Researcher: The target is a zinc ribbon domain-containing protein from Streptomycetaceae, and the sequence may be only one domain of it. What chemical problem does its binding site pose?

Modeller: The site is mostly strand, so it offers backbone groups that want hydrogen-bonding partners. Between them lie greasy side chains, L25, A26, F35, L67 and L69, with arginines R24, R32, R48 and R68 close by. A binder has to cover the greasy part, satisfy the backbone and live with all that positive charge. Every pose and binding effect discussed here is predicted from structure, not measured.

Researcher: These are the two chains, the second being an 89-residue minibinder.

Target: MPVRYRAACPDCRASFELTPGALRLAIGASRRTTFYSFTCPECGAAVRKPAGERIVELLSGGGVSTLRLHPTTS

Starting binder: SLIKEVFDLLEKIKKKDRSFFSVMYMLVGMIISHLKKGGSVSIEEFRNFMDEIKKNKRYRKRAEKIEEIVVEIIEEYQLELELKKALNN

Structure prediction before any mutation:
Amino acid sequence: MPVRYRAACPDCRASFELTPGALRLAIGASRRTTFYSFTCPECGAAVRKPAGERIVELLSGGGVSTLRLHPTTS
Amino acid sequence: SLIKEVFDLLEKIKKKDRSFFSVMYMLVGMIISHLKKGGSVSIEEFRNFMDEIKKNKRYRKRAEKIEEIVVEIIEEYQLELELKKALNN
Repeated sequence: MPVRYRAACPDCRASFELTPGALRLAIGASRRTTFYSFTCPECGAAVRKPAGERIVELLSGGGVSTLRLHPTTS
Repeated sequence: SLIKEVFDLLEKIKKKDRSFFSVMYMLVGMIISHLKKGGSVSIEEFRNFMDEIKKNKRYRKRAEKIEEIVVEIIEEYQLELELKKALNN
């Protein structure tokens, strides 16, 4: 069964379900730089939303394309 | 400089598509800030992230330009880190 995520567009206020392939996750060095993104299927706007720890677990566990910043080694 | 080039490009995008600018500015900013602190970024993961964006015809051309510049920035920082490592050995 494919995983589905409920999302809403702040620009057009539509609600919809997205597959993991429609989402992108970026895990930054801090909570402020950790976000997920998608394109609204109704209006075409690019949407960026903050991703807390729970959302990161949900999206990464679902196979969402993820970019991770690697810490310094020194 | 490449950093100036990518932010100049982002300013042009802001005038045409504020929502796309918001996503790209956050992404590029976090990557560059991380690289300046001596961190690293997987080019493969970055390209995969950008591939999802490029699926949208509306953004494809601009996303390709941003990707090319950012990859060069990542490579420059990685090369600089390797040179520092060699000099300190």

Modeller: In the predicted complex, binder helices 2 and 3 cover the greasy strands, while the start of helix 4 reaches target C43, G44 and A46.

Researcher: Take L27→F first. Binder L27 is on helix 2 and packs against target F35. Is the variant a poorer predicted binder than the best design so far, a better one or an equivalent one?

Modeller: A much poorer one, by prediction, so the starting design remains the best. The model settles on no reliable pose, which leaves no new contacts to read. A likely reason is size: phenylalanine is bulkier than leucine and may not fit the same space.

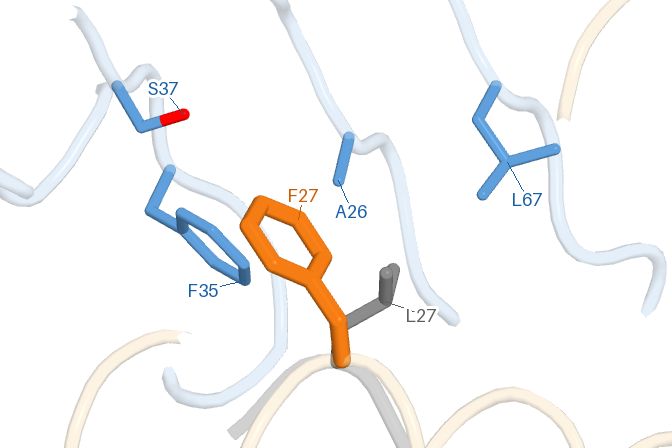
L27→F on the binder, old side chain gray and new one orange, with target A26, F35, S37 and L67 in blue. The close-ups each come from a single predicted structure, whose polar contacts are dashed; the discussion ignores those that don't recur across predictions.

Researcher: Next, E45→A/R58→V. On helix 3, E45 packs on target L67 and its side chain hydrogen-bonds to the backbone of R68. On helix 4, the R58 side chain bonds to the backbone of C43 and G44. How does the variant fare?

Modeller: It is predicted to fare far worse, and the starting design stays in front. Again there is no dependable pose. Neither alanine nor valine has a side chain that can hydrogen-bond, so both sets of backbone contacts are probably given up. The pair can't tell us which loss matters more.

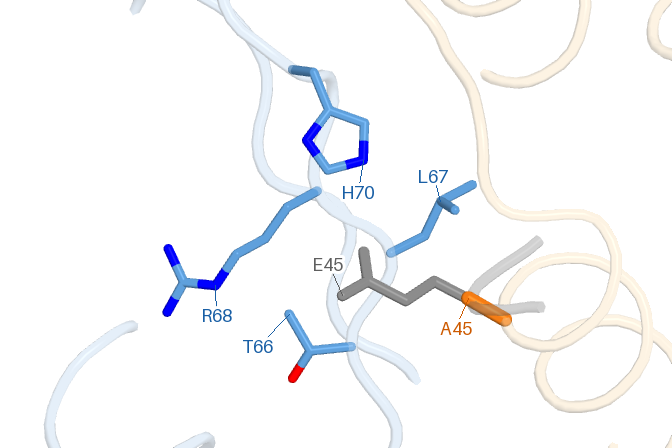
E45→A on the binder, beside target T66, L67, R68 and H70.

Researcher: K37→E/E45→F changes position 45 again. K37, late in helix 2, makes only slight contact with target T72; E45 has the contacts with L67 and R68 already described. Gain, loss or wash?

Modeller: A loss, and a large one, in the predictions. The starting design is still the best, and the variant's placement is too uncertain to give contacts. Phenylalanine could still offer L67 a greasy surface, but it can't replace glutamate's hydrogen bond to R68. That may be the reason, though K37→E could contribute.

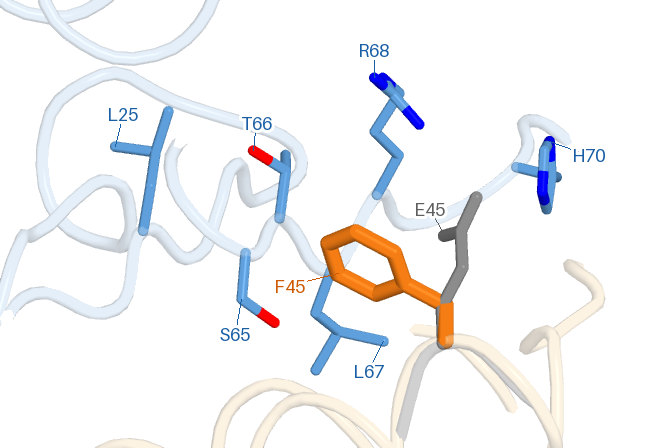
E45→F on the binder, laid onto the earlier design's pose, with target L25, S65, T66, L67, R68 and H70.

Researcher: Now a single mutation, I31→W. Binder I31 is on helix 2 and packs on target L67. Does tryptophan improve complementarity at the interface?

Modeller: No, predicted binding worsens severely, and the best design so far is unchanged. No trustworthy pose emerges. Tryptophan is greasy too, so polarity is an unlikely culprit; its much larger side chain may simply be too big beside L67.

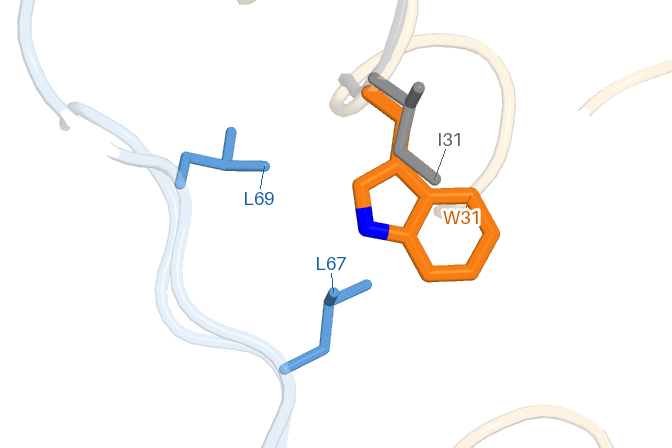
I31→W on the binder, laid onto the earlier design's pose, with target L67 and L69.

Researcher: S40→R/Y59→H is next. S40, in the loop after helix 2, shares a backbone-to-backbone hydrogen bond with target H70. Y59, on helix 4, packs on A46, and its side chain bonds to the backbone of G44 and A46. How does the pair alter the interaction?

Modeller: The interaction is enhanced, according to the model, and this variant becomes the best design so far. The new contacts don't obviously explain it. R40 has only a marginal contact with T72, and H59 keeps the bond to G44 but not the contacts with A46. Elsewhere, binder F20 now packs on A46 and N56 on T39, which may help. The two mutations can't be credited separately.

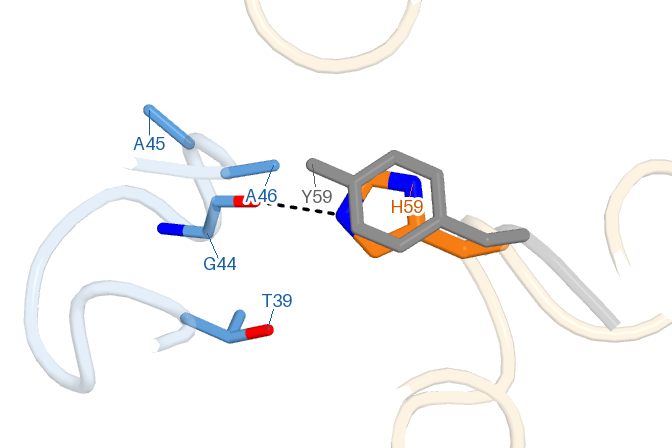
Y59→H on the binder, with target T39, G44, A45 and A46.

Researcher: On that new background, consider F49→R. Binder F49 sits on helix 3 and packs on target R24, L25, A26 and F35. Is the variant a better, poorer or equivalent predicted binder?

Modeller: Much poorer, as modelled, so the S40→R/Y59→H design is retained. The pose can't be relied on. Arginine brings positive charge to a largely greasy patch that already has target R24 beside it, so lost greasy contact and charge repulsion are both plausible reasons.

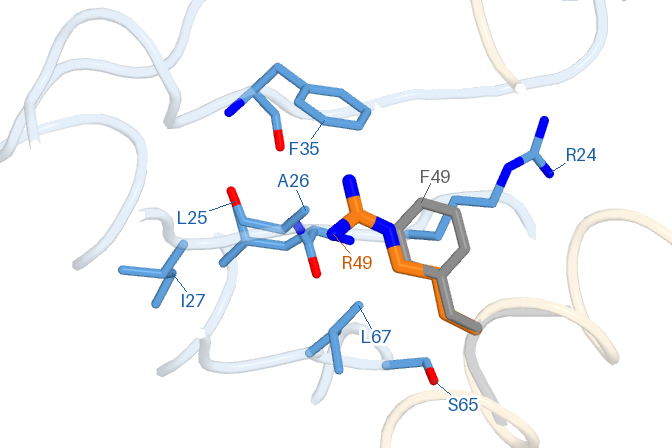
F49→R on the binder, laid onto the earlier design's pose, with target R24, L25, A26, I27, F35, S65 and L67.

Researcher: E45→V tests position 45 alone. The glutamate still packs on target L67 and bonds to the backbone of R68. How does valine fare?

Modeller: Far worse, by prediction; the best design so far stands. There is no confident placement to examine. Here the effect belongs to position 45 itself. Valine, like alanine and phenylalanine, can't make the side-chain hydrogen bond to R68, which is the simplest inference for all three.

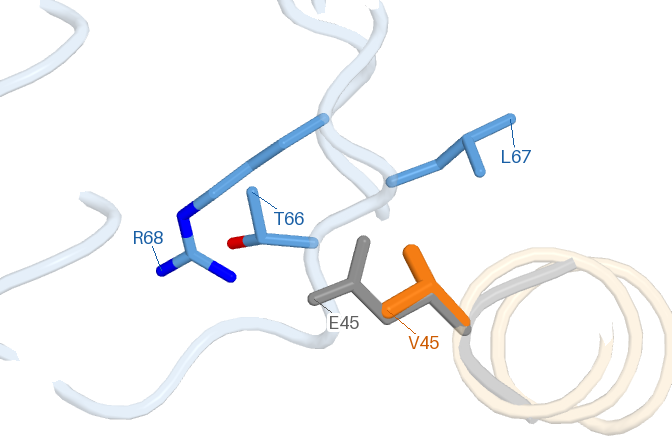
E45→V on the binder, laid onto the earlier design's pose, with target T66, L67 and R68.

Researcher: What about S22→E/I31→F? Both residues are on helix 2. S22 hydrogen-bonds to target R48 through both its backbone and its side chain, and I31 packs on L67. Gain, loss or wash?

Modeller: Another large predicted loss, with no change to the best design so far. The model finds no firm pose. Phenylalanine, like tryptophan, is bulkier than isoleucine at 31, so crowding near L67 is a reasonable guess. Any part played by S22→E can't be separated.

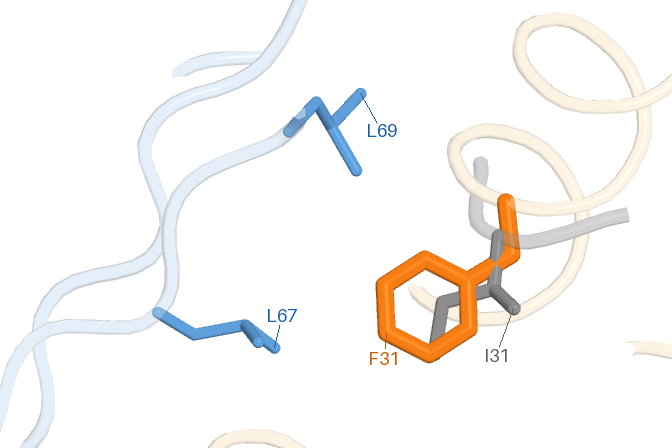
I31→F on the binder, with target L67 and L69.

Researcher: F49→M/R58→T keeps position 49 greasy. F49 packs on target R24, L25, A26 and F35. In the best design so far, the R58 side chain bonds to the backbone of C43 and the residue packs on G44. Does this improve complementarity?

Modeller: No, binding is expected to worsen greatly, and the best design so far is kept. M49 still packs on R24, L25 and A26 and adds L67, but it loses F35. T58 has no lasting contact, and H59 loses its bond to G44. Threonine's shorter side chain may not reach the target, but the blame can't be divided between the two mutations.

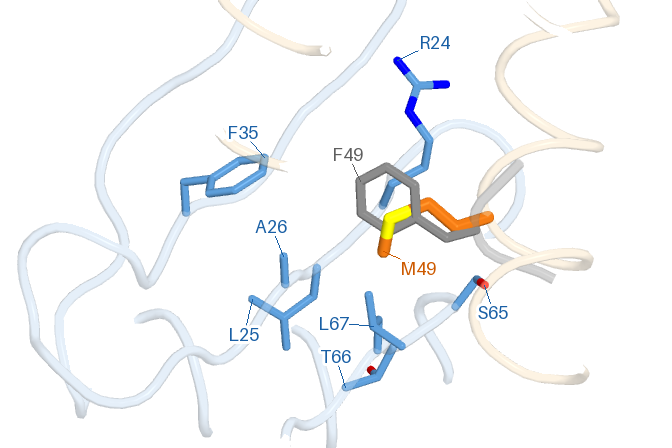
F49→M on the binder, with target R24, L25, A26, F35, S65, T66 and L67.

Researcher: M30→H is a single mutation in helix 2. M30 packs on target A26, T33, F35 and L69. How does histidine alter the interaction?

Modeller: The interaction is plainly diminished in the predictions, so M30 stays. Of the four contacts, H30 keeps only T33. Histidine is more polar than methionine and probably suits this greasy surface less well.

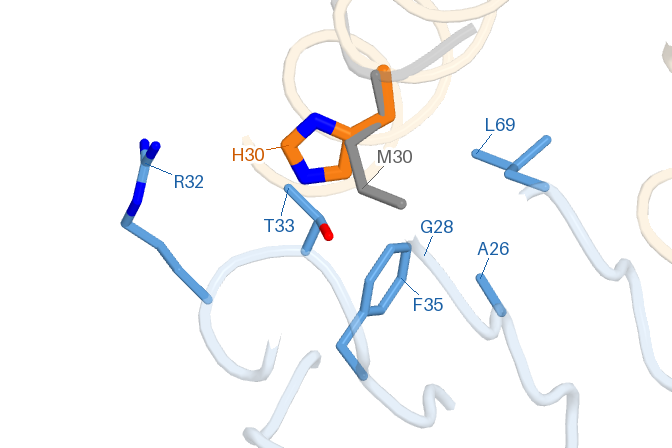
M30→H on the binder, with target A26, G28, R32, T33, F35 and L69.

Researcher: F20→Q/E52→D joins two helices. F20, on helix 2, packs on target A46; E52, on helix 3, packs on R24. Is the variant a better, poorer or equivalent predicted binder?

Modeller: About equivalent, so the best design so far isn't replaced. Q20 still packs on A46 and D52 on R24. Binder S19 gains contact with A46 and V23 with S37, while F46 loses L67, N56 loses T39 and R58 loses its bond to C43. These gains and losses may roughly cancel.

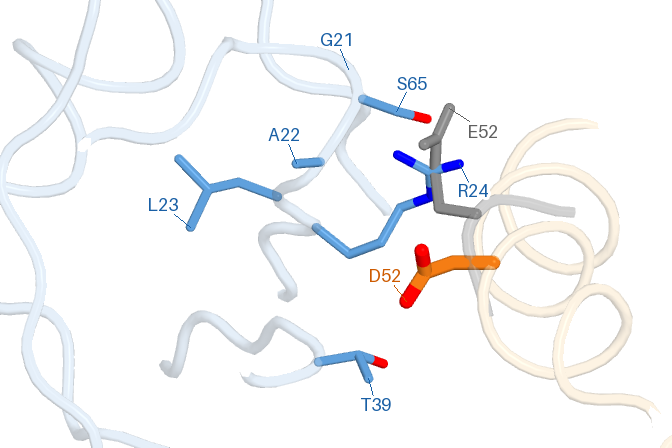
E52→D on the binder, with target G21, A22, L23, R24, T39 and S65.

Researcher: V23→P/E52→Q changes the same two helices. V23, on helix 2, packs on target A46 and R48, and E52 packs on R24. How does it fare?

Modeller: Far worse, as computed, and the best design so far remains in place. No usable pose comes out. Proline tends to disrupt a helix because its backbone lacks the usual N–H, so V23→P is the natural suspect, but this pair alone can't prove it.

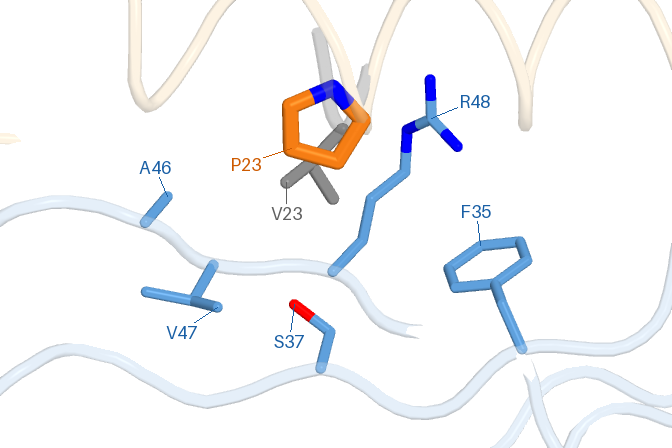
V23→P on the binder, laid onto the earlier design's pose, with target F35, S37, A46, V47 and R48.

Researcher: L27→H returns to the helix 2 leucine that packs on target F35. Gain, loss or wash?

Modeller: A large predicted loss, leaving the best design so far as it was. The pose is again unreliable. Histidine is more polar than leucine, which may suit F35 poorly. With phenylalanine also failing in the model, greasiness alone doesn't seem to be enough here.

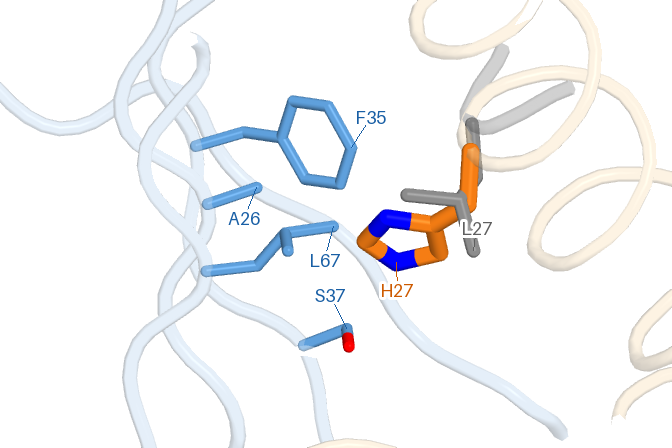
L27→H on the binder, with target A26, F35, S37 and L67.

Researcher: E52→Q now stands alone. E52 is on helix 3 and packs on target R24. Does glutamine improve complementarity?

Modeller: Yes, predicted binding improves, and this becomes the best design so far. Q52 hydrogen-bonds to the backbone of G21 and to R24, and packs on A22, L23 and R24. Glutamine's neutral amide probably suits this mix of partners better than a carboxylate. The result also points to V23→P as the source of the earlier pair's loss.

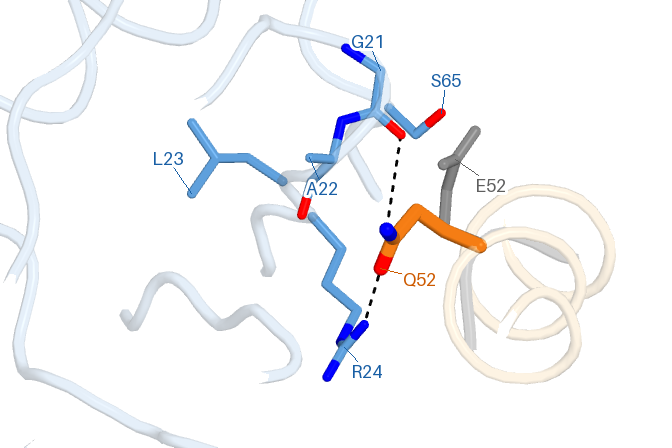
E52→Q on the binder, with target G21, A22, L23, R24 and S65.

Researcher: With Q52 in place, take F20→K/V41→Y. F20 packs on target A46, and V41, in the loop after helix 2, packs on L69. How is the interaction altered?

Modeller: It is severely diminished, by prediction, so the Q52 design holds its place. There is no settled pose. Lysine puts a charge where a greasy ring was, and tyrosine is much bulkier than valine. Either could be responsible.

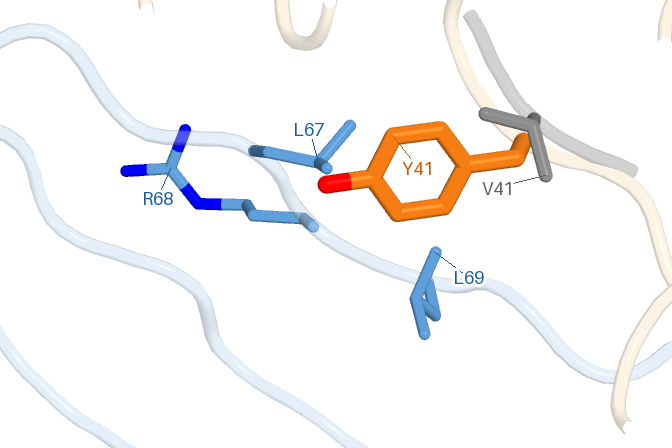
V41→Y on the binder, laid onto the earlier design's pose, with target L67, R68 and L69.

Researcher: R58→K/E72→R changes two helix 4 residues. The R58 side chain bonds to the backbone of target C43 and the residue packs on G44; E72 has no lasting target contact. Is the variant a poorer, better or equivalent predicted binder?

Modeller: A better one, in the model, and it becomes the best design so far. K58 still packs on G44 but no longer bonds to C43, and R72 remains without a steady contact. The listed contacts therefore don't explain the gain, and the mutations can't be credited separately.

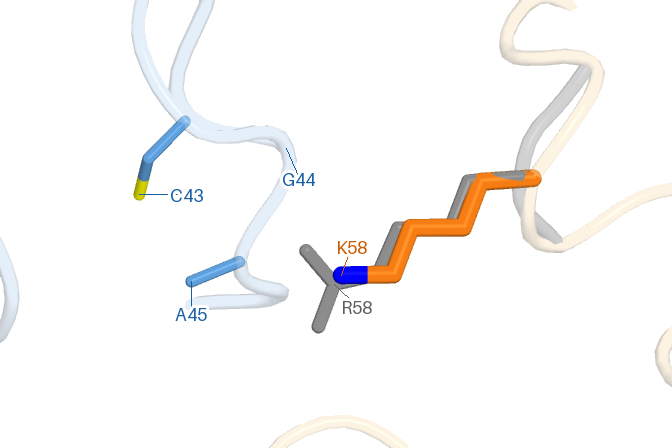
R58→K on the binder, with target C43, G44 and A45.

Researcher: Which design is the overall best?

Modeller: That last variant. It combines S40→R, Y59→H, E52→Q, R58→K and E72→R, and is predicted to bind far better than the starting design.

Final binder: SLIKEVFDLLEKIKKKDRSFFSVMYMLVGMIISHLKKGGRVSIEEFRNFMDQIKKNKKHRKRAEKIEEIVVRIIEEYQLELELKKALNN

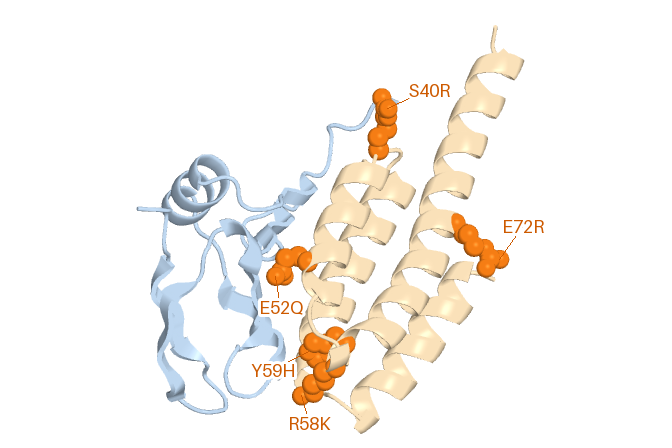
The whole final complex, target pale blue and binder pale orange, with side chains that differ from the start as orange spheres.

Researcher: What, then, does this target want from a binder?

Modeller: The predictions favor a greasy core on helices 2 and 3 that is closely fitted, not just greasy. L27 faces target F35, and neither phenylalanine nor histidine replaces it. M30 covers A26, T33, F35 and L69 better than histidine does. At 31, isoleucine beside L67 is favored over tryptophan and probably over phenylalanine, which was only tried with S22→E. F49 should not become arginine; methionine also looks doubtful, though it came with R58→T.

Around that core, polar side chains need to meet the target's backbone. E45 is the clearest case: it bonds to R68, and every replacement without that ability fares far worse. At 52, a neutral glutamine reaching G21 and R24 is favored over glutamate. Position 20 seems to tolerate glutamine, while lysine there is suspect. Proline at 23 is best avoided.

On helix 4, a long, positively charged residue at 58 looks preferable to valine or threonine, but each was tried alongside another mutation. The benefits of R40 with H59, and of K58 with R72, are likewise known only as pairs.